Side-chain requirements of a nanobody modelled against a SmpA/OmlA lipoprotein

The target was a SmpA/OmlA domain-containing lipoprotein from Pseudomonadota, of which the sequence may represent a single domain. The binder was a nanobody (VHH) of 125 residues, numbered sequentially along its chain and not by an antibody scheme.

Target sequence: MRPIIILCLALVGCSAGARFDKTAWRDADLSGRERAEMLPDFLTRYPLNGRTRTEIIALLGEPTPTDKWVGTEMTYVLGNDGSYMAIDHEWLLIELDQRQKAVSFETVRD

Starting nanobody: QVQLQESGGGLVQAGGSLRLSCAASGRTSSLYRMGWFRQAPGKEREFVAAIRLDYGITKYVDSVKGRFTISRDNSKNTVYLEMNSLKPEDTAVYYCGAAERPLVLYYLPDSYDYWGQGTQVTVSS

Structure prediction before any mutation:
């Protein structure tokens, strides 16, 4: 086995975000940014709009319990917001229609 | 630019009904959502109801569910709030808001770009 295969992962210009993985998402350290870094790949491979609440839970797990976004149907903490102090969090917010289908989503910082 | 004009407020006894209208004029093709908020003296502006203009999807604050209905007239860029079973607690100035962005936080006043002047609703016991 040759050890040279990994160099492409270290190449300058390899700036793609982390690949989405359900286990990595579930087990992410929410004081870090692991979910935030996976989110672009998730949205590309699993577009949210039109998916039901049940389908989204099958991909992302249960929504994060919170009292910050009381009117919002589904909320997921993504981790720290990447700021200097990293005290605040970044969130994925999902709006559902009456049939429990996603119609909009947005990332916000608290 | 967009201008909003509310109408239909008034004095009504508890248990009564009113229908509010909000007519939008100007560059209305850019609007994604319209909503109703209300403000009682000494209180912050409170979310009441909103409608997505593209799909007609409606949202309500819990205290008005089953009593209030938001709808729109497609050809006139007018939204309505039909208010039934009115209570003294519904007494407020009702404001129409309109948003050009499809922001998820439809219940926050800061999500709305344009506001009307308001119409008074007074519910007497």
């Amino acid at each position: 086995m040759r050890p040279i295969i990994i160099l492409c992962l270290a190449l300058v210009g390899c700036s793609a975000g982390a690949r989405f993985d359900k286990t990595a998402w579930r087990d992410a350290d929410l004081s870090g940014r692991e979910r935030a870094e996976m989110l672009p790949d998730f949205l590309t491979r699993y577009p949210l709009n039109g998916r039901t609440r049940t389908e989204i839970i099958a991909l992302l797990g249960e929504p994060t319990p919170t009292d910050k976004w009381v009117g919002t149907e589904m909320t997921y903490v993504l981790g720290n917001d990447g700021s200097y102090m990293a005290i605040d969090h970044e969130w994925l917010l999902i709006e559902l229609d009456q049939r429990q289908k996603a119609v909009s989503f947005e990332t916000v910082r608290d | 630019q967009v201008q909003l004009q509310e109408s239909g407020g008034g004095l009504v006894q508890a248990g009564g009904s009113l229908r509010l209208s909000c007519a939008a004029s100007g560059r209305t093709s850019s609007l994604y959502r319209m909503g109703w908020f209300r403000q009682a003296p000494g209180k912050e502006r409170e979310f009441v109801a909103a409608i997505r203009l593209d799909y007609g999807i409606t949202k309500y604050v819990d205290s008005v569910k089953g009593r209030f209905t938001i709808s729109r007239d497609n050809s006139k860029n007018t939204v309505y709030l039909e208010m039934n079973s009115l209570k003294p607690e519904d007494t407020a100035v009702y404001y129409c808001g309109a948003a050009e962005r499809p922001l998820v936080l439809y219940y926050l006043p800061d999500s709305y770009d344009y506001w009307g002047q308001g119409t008074q609703v007074t519910v007497s016991s």

The site on the target comprised the strand residues Glu73, Leu93 to Asp97, Val103 to Glu106 and Val108, together with the loop residues Asn49, Lys68 to Thr72 and Gln98. The nanobody approached it with its three complementarity-determining loops, CDR1 to CDR3. Every structure and outcome described here was computed, and none was measured. Each step mutated the working design, meaning the best one so far, and was compared with it.

1. Affinity for the target after the CDR3 mutations L103F and Y107P was predicted to be reduced, and the working design remained the starting sequence. The binder's Leu103 had only grazed target Glu95 and Glu106, whereas its Tyr107 had rested against target Gly71 and Thr72 and hydrogen-bonded to the latter. The mutant could not be placed reliably on the target. Proline lacks the tyrosine hydroxyl and restricts the backbone, but the bulkier phenylalanine may also have contributed.

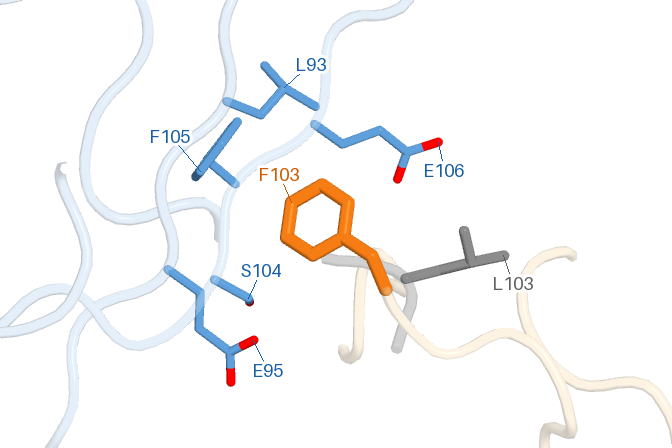
The L103F mutation is shown near target Leu93, Glu95 and Ser104 to Glu106, with the old side chain in gray, the new one in orange and target residues in blue. These views use one predicted model apiece and draw its polar contacts as dashes; only those that persist from model to model count as bonds in the text.

2. After I57R in CDR2 and L105Y and Y107I in CDR3, the binder was expected to bind far more loosely, and the mutations were discarded. The binder's Ile57 had lain against target Asp97 and Val103, and its Leu105 against target Trp69 and Leu93. Both aliphatic side chains became larger and more polar, while position 107 again lost its hydroxyl. No dependable complex emerged, and the loss could not be assigned to any one change.

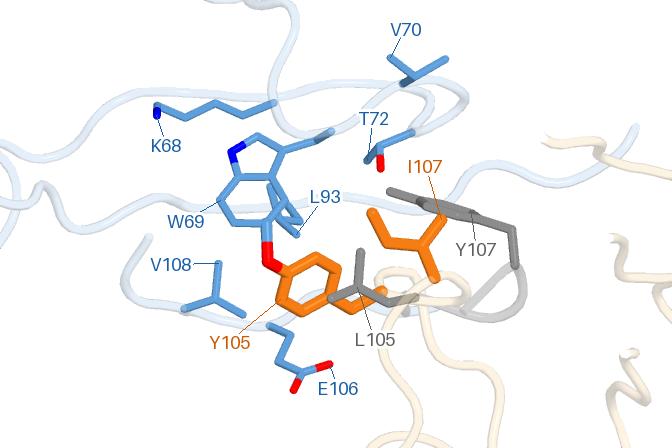
L105Y and Y107I are shown with target residues including Trp69, Thr72 and Leu93.

3. With T58Q in CDR2 and Y106H and Y107F in CDR3, the modelled hold on the target loosened greatly, and none was kept. The binder's Thr58 had hydrogen-bonded to target Gln98, and its Tyr106 to target Glu73 and the Gly71 backbone. Phenylalanine preserved the ring at position 107 but could not supply the bond to target Thr72. Altering these polar groups together may have been too disruptive, although the mutant's placement was too uncertain to confirm this.

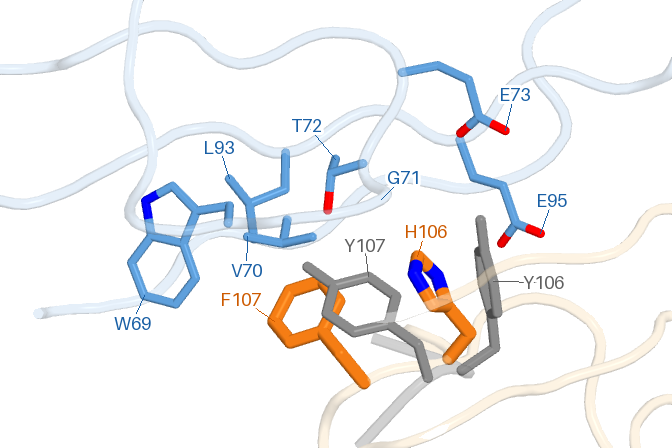
Y107F and Y106H are shown with target Trp69 to Glu73, Leu93 and Glu95.

4. G56D in CDR2 and S111R in CDR3 appeared in the predictions to improve binding, and both entered the working design. Neither original residue had made a steady contact, nor did the binder's new Asp56, but its Arg111 formed a salt bridge with target Glu106. Elsewhere, the binder's Arg52 gained a salt bridge with target Glu95 and its Tyr55 settled against target Val103, while its Lys59 let go of target Glu95 and the Leu96 backbone. A long cationic side chain reaching a carboxylate was a plausible source of the gain, although an indirect effect of Asp56 was not excluded.

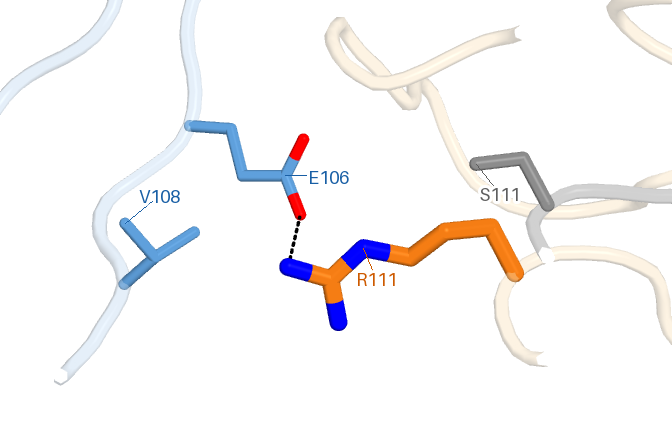
S111R is shown with target Glu106 and Val108.

5. R33K in CDR1 gave what was predicted to be a poorer binder than the working design, so arginine stayed. The binder's Lys33 retained the salt bridge with target Glu95, and its Arg52 even added a hydrogen bond to the backbone of target Val103. The contacts therefore did not explain the loss. One possibility was that the flat guanidinium group of arginine engaged the carboxylate better than the single amine of lysine.

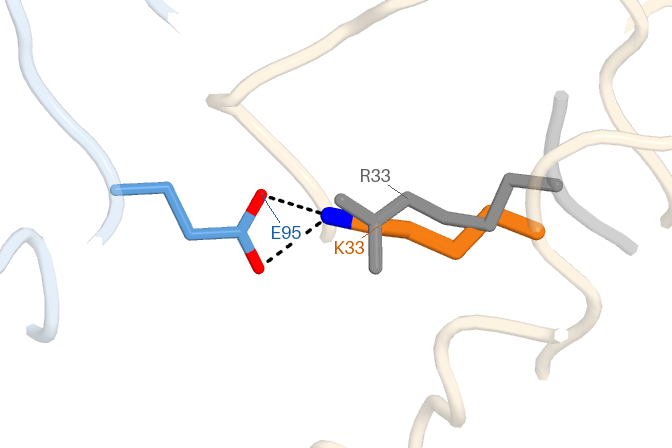
R33K is shown with target Glu95.

6. V104P in CDR3 was, by prediction, neutral for binding and was not adopted. Like the valine, the binder's Pro104 nestled among target Leu93, Glu95, Ser104, Phe105 and Glu106. Having no amide hydrogen, it lost the backbone hydrogen bond to target Glu106. The binder's Arg52 also lost its bond to target Ser104, while its Leu105 gained contact with target Glu106. Preserved and added packing may have offset the missing bonds.

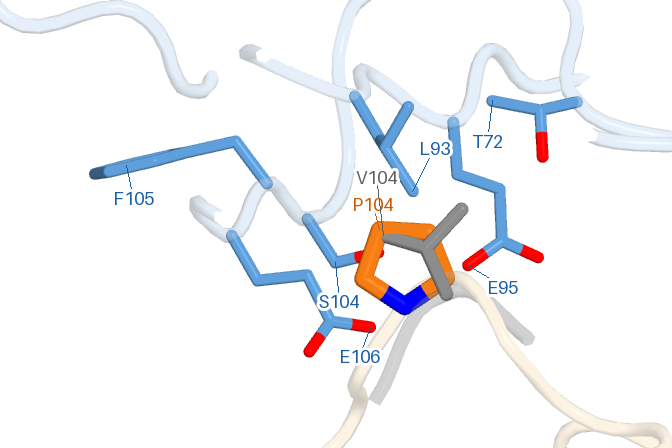
V104P is shown with target Thr72, Leu93, Glu95 and Ser104 to Glu106.

7. Predicted affinity after K59N in CDR2 was reduced, and lysine was retained. The binder's Lys59 had formed a salt bridge with target Glu73, whereas Asn59 made no lasting contact. Asparagine is both shorter and uncharged, which suggested that this position needed the reach and charge to meet the glutamate.

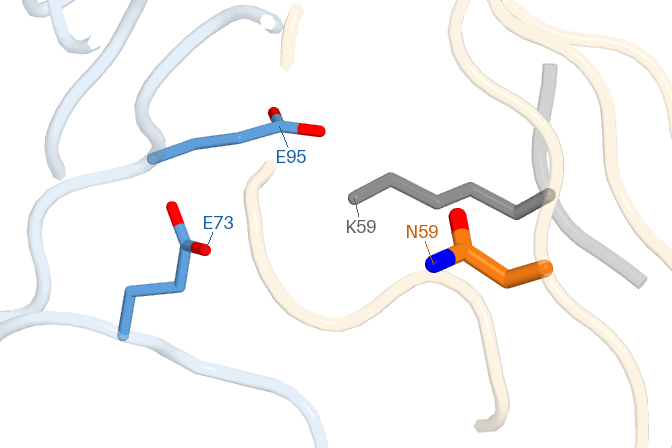
K59N is shown with target Glu73 and Glu95.

8. After Y106T in CDR3, the binder was expected to bind more tightly, and the mutation joined the working design. By this stage the binder's Tyr106 no longer showed its original hydrogen bonds and merely brushed target Gly71. Thr106 had no steady contact at all. The ring was evidently dispensable here, but the contacts offered no reason for the improvement.

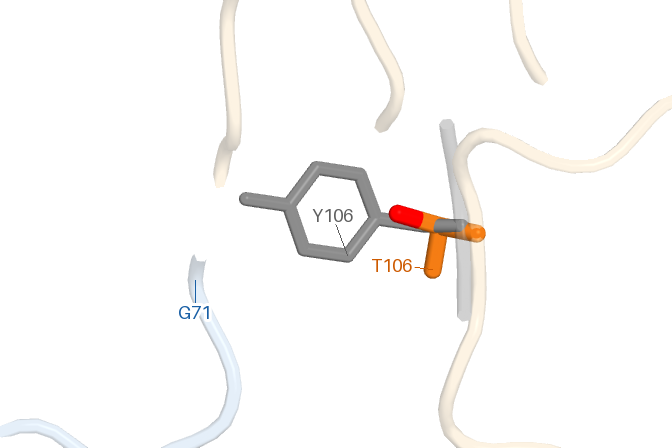
Y106T is shown with target Gly71.

9. With I57V in CDR2 and P102N in CDR3, the modelled hold tightened, and both were carried forward. The binder's Val57 lay against target Asp97 as the isoleucine had. Its Pro102 had only skimmed target Ser104 and Phe105, whereas Asn102 hydrogen-bonded to the backbone of target Val103 and pressed against target Ser104. The binder's Arg52 exchanged its bond to target Ser104 for packing against target Val103. An amide side chain suits exposed strand backbone, making Asn102 the likelier contributor, though this step did not separate the two.

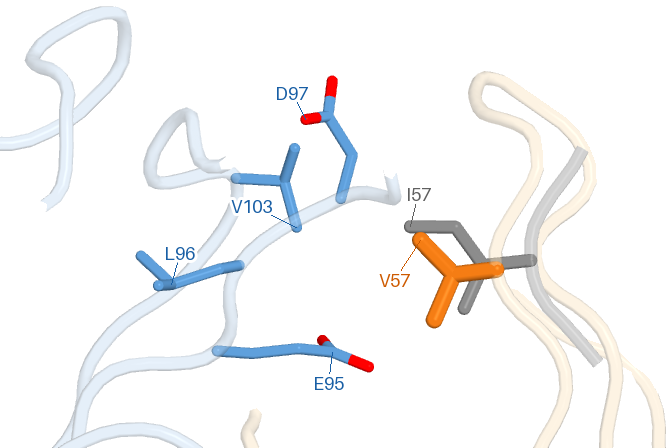
I57V is shown with target Glu95, Leu96, Asp97 and Val103.

10. The CDR3 reversions N102P and T106Y appeared in the model to impair binding and were rejected. Proline at binder position 102 gave up the hydrogen bond to the target's Val103 backbone and kept only a faint contact with target Ser104 and Phe105. The restored Tyr106 of the binder offered little in return, just reaching target Val70 and Gly71.

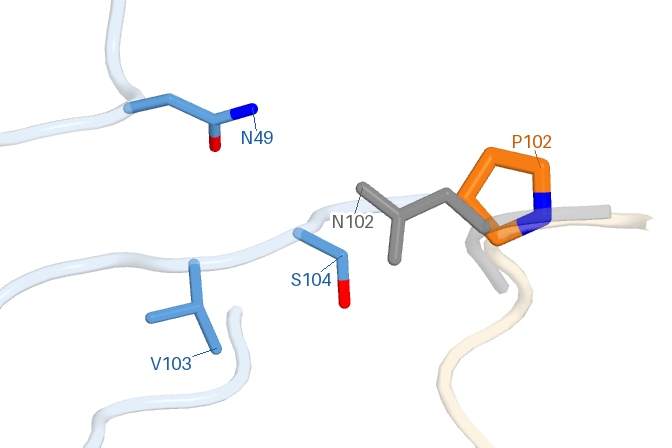
N102P is shown with target Asn49, Val103 and Ser104.

11. T106Y alone gave a binder predicted to be on par with the working design, which kept its threonine. The tyrosine again made only glancing contact with target Val70 and Gly71. This result pointed to N102P as the cause of the loss in step 10. It also indicated that the advantage of threonine in step 8 did not persist in this background.

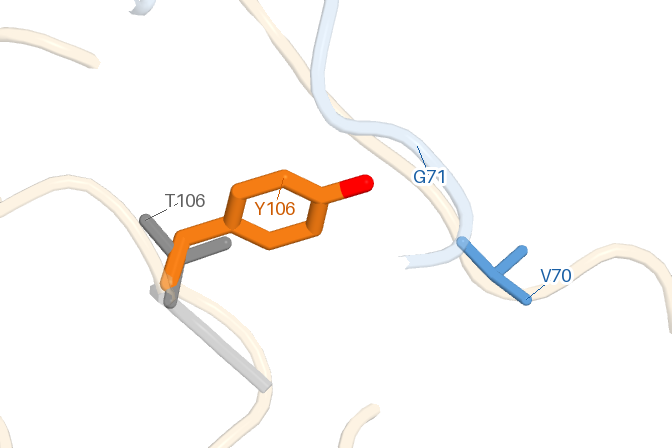
T106Y is shown with target Val70 and Gly71.

12. Y55M in CDR2 was a predicted loss for binding, and tyrosine was kept. The binder's Met55 still lay against target Val103. Its Lys59 lost a hydrogen bond to the backbone of target Gly71, while its Arg52 gained one to the backbone of target Val103. The contacts gave no clear explanation, though a broad, rigid ring may have covered the valine better than a flexible chain.

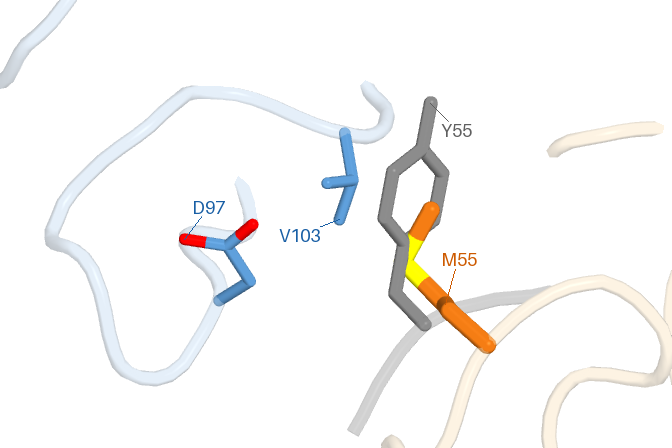
Y55M is shown with target Asp97 and Val103.

13. Computed affinity after V57T in CDR2 and N102P and R111N in CDR3 was sharply reduced, and the working design stood. No trustworthy arrangement of the complex was obtained. The mutations removed the binder side chains that had bonded to the target's Val103 backbone and paired with target Glu106, and added a hydroxyl beside target Asp97. Losing polar anchors at both ends of one target strand was a plausible cause.

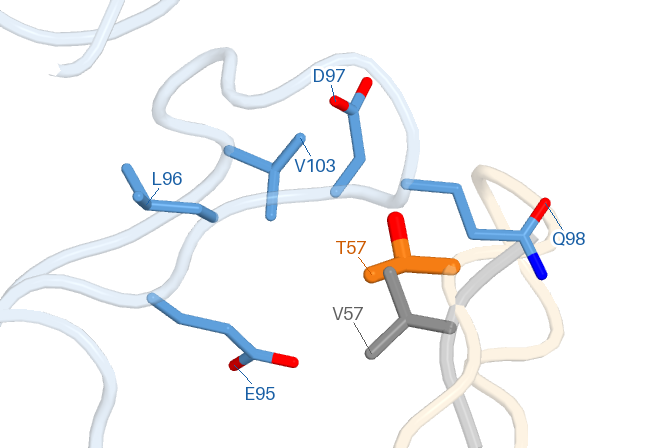
V57T is shown with target Glu95 to Gln98 and Val103.

14. After V57T alone, the binder was expected to bind as before, and valine was retained. The binder's Thr57 traded packing against target Asp97 for a hydrogen bond to target Gln98, and its Asn102 and Leu103 gained backbone hydrogen bonds to target Ser104. Position 57 thus tolerated a polar residue of similar shape, which shifted suspicion for step 13 towards the CDR3 mutations.

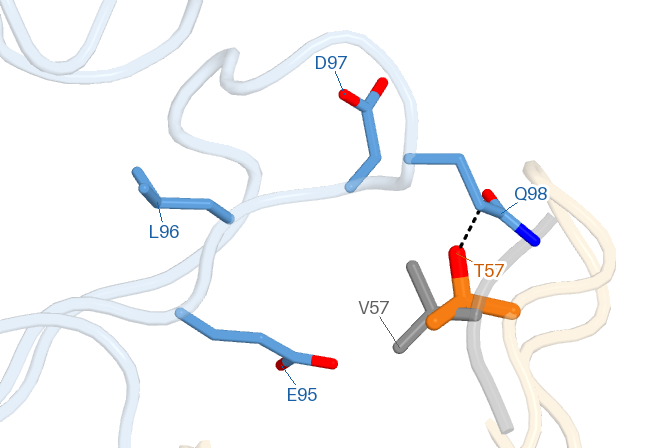
V57T is shown with target Glu95, Leu96, Asp97 and Gln98.

15. With R111H in CDR3, the predicted hold loosened greatly, so arginine remained. The binder's His111 scarcely reached target Glu106, and the salt bridge disappeared. Its Asn102 also lost its contacts with target Val103 and Ser104. Histidine is shorter than arginine and largely neutral at physiological pH. The wider damage suggested that the salt bridge helped to hold CDR3 along the target strand, consistent with steps 4 and 13.

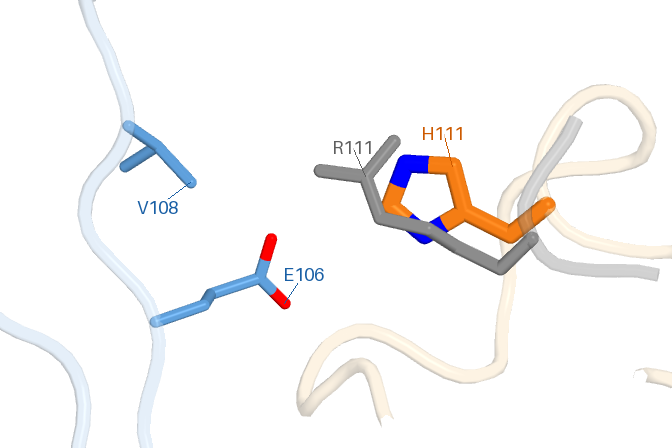
R111H is shown with target Glu106 and Val108.

16. V57I in CDR2 with A99G and T106Y in CDR3 appeared by computation to improve binding, and all three entered the working design. The binder's Ile57 kept the contact with target Asp97, its Tyr106 brushed target Val70 and Gly71, and neither Ala99 nor Gly99 engaged the target steadily. However, the binder's Leu103 gained a backbone hydrogen bond to target Ser104, and its Val104 extended its packing to target Ile94. Glycine may have allowed the loop to settle more closely, but A99G was never tested alone.

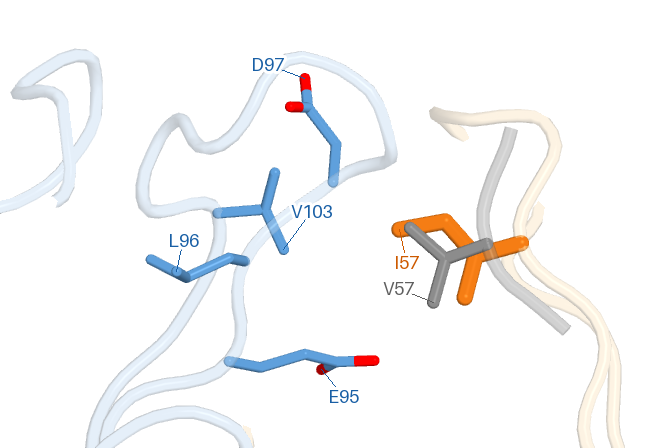
V57I is shown with target Glu95, Leu96, Asp97 and Val103.

17. Y32I and R33Y in CDR1 with N102P in CDR3 gave a binder predicted to be far poorer, and were discarded. Binder position 32 made no steady contact in either form. Tyr33 abolished that position's salt bridge with target Glu95, and Pro102 again forfeited the bond to the target's Val103 backbone. The binder's Arg52 also left target Glu95, and its Lys59 switched to that residue from target Glu73. This rearrangement of charges apparently failed to compensate, though the share of each mutation was unresolved.

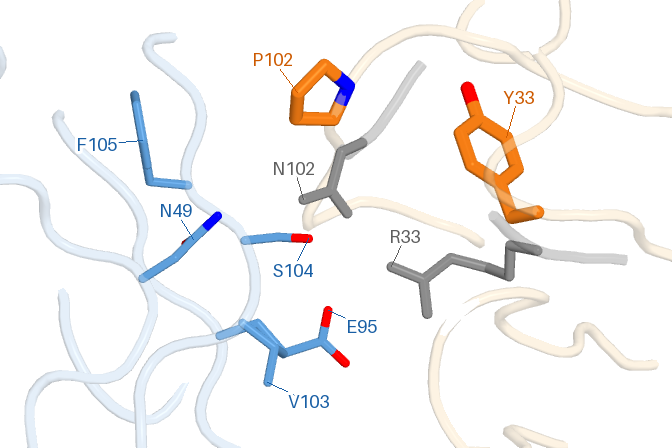
N102P and R33Y are shown with target Asn49, Glu95 and Val103 to Phe105.

18. Y55L in CDR2 with N102D in CDR3 was a large predicted loss for binding, and neither was kept. The binder's Leu55 still touched target Val103. Its Asp102 hydrogen-bonded to target Ser104 instead of the Val103 backbone, and its Leu103 lost the backbone bond to target Ser104. Aspartate lacks the side-chain hydrogen bond donor of asparagine and brings negative charge to an acidic surface. Removing the ring at position 55 had been unfavorable in step 12, so both changes may have mattered.

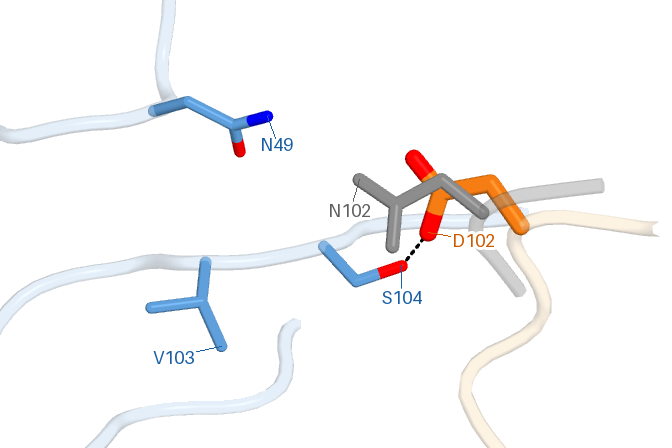
N102D is shown with target Asn49, Val103 and Ser104.

The best design overall was that of step 16, which had a confidently modelled interface and was predicted to bind far better than the starting nanobody. Because positions 57 and 106 had reverted, its net mutations were G56D, A99G, P102N and S111R.

Final nanobody: QVQLQESGGGLVQAGGSLRLSCAASGRTSSLYRMGWFRQAPGKEREFVAAIRLDYDITKYVDSVKGRFTISRDNSKNTVYLEMNSLKPEDTAVYYCGAGERNLVLYYLPDRYDYWGQGTQVTVSS

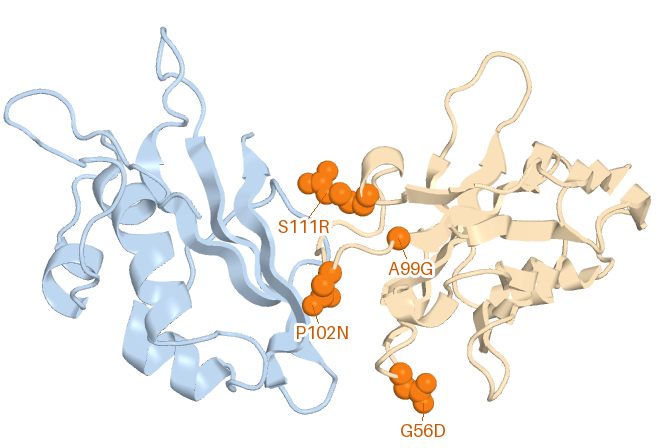
The whole final complex is shown with the target in pale blue, the binder in pale orange and side chains that differ from the start as orange spheres.

Taken together, the predictions favored long cationic side chains facing the target's glutamates: binder Arg33 and Arg52 at Glu95, Lys59 at Glu73 and Arg111 at Glu106. They also favored a CDR3 running along the target strand from Val103 to Glu106, with a neutral amide at binder position 102 and backbone hydrogen bonds from positions 103 to 105. Packing came from binder Tyr55 on target Val103, a compact nonpolar residue at binder position 104 beside target Leu93, and binder Leu105 on target Trp69 and Leu93. Binder positions 57 and 106 were comparatively permissive.

The predictions disfavored shortening or neutralizing the cationic residues, even the exchange of Arg33 for lysine, as well as proline at position 102 and a non-aromatic residue at position 55. Aspartate at position 102 and replacements of the binder's Tyr107 also fared poorly, but only in combination with other mutations, so the case against them was weaker.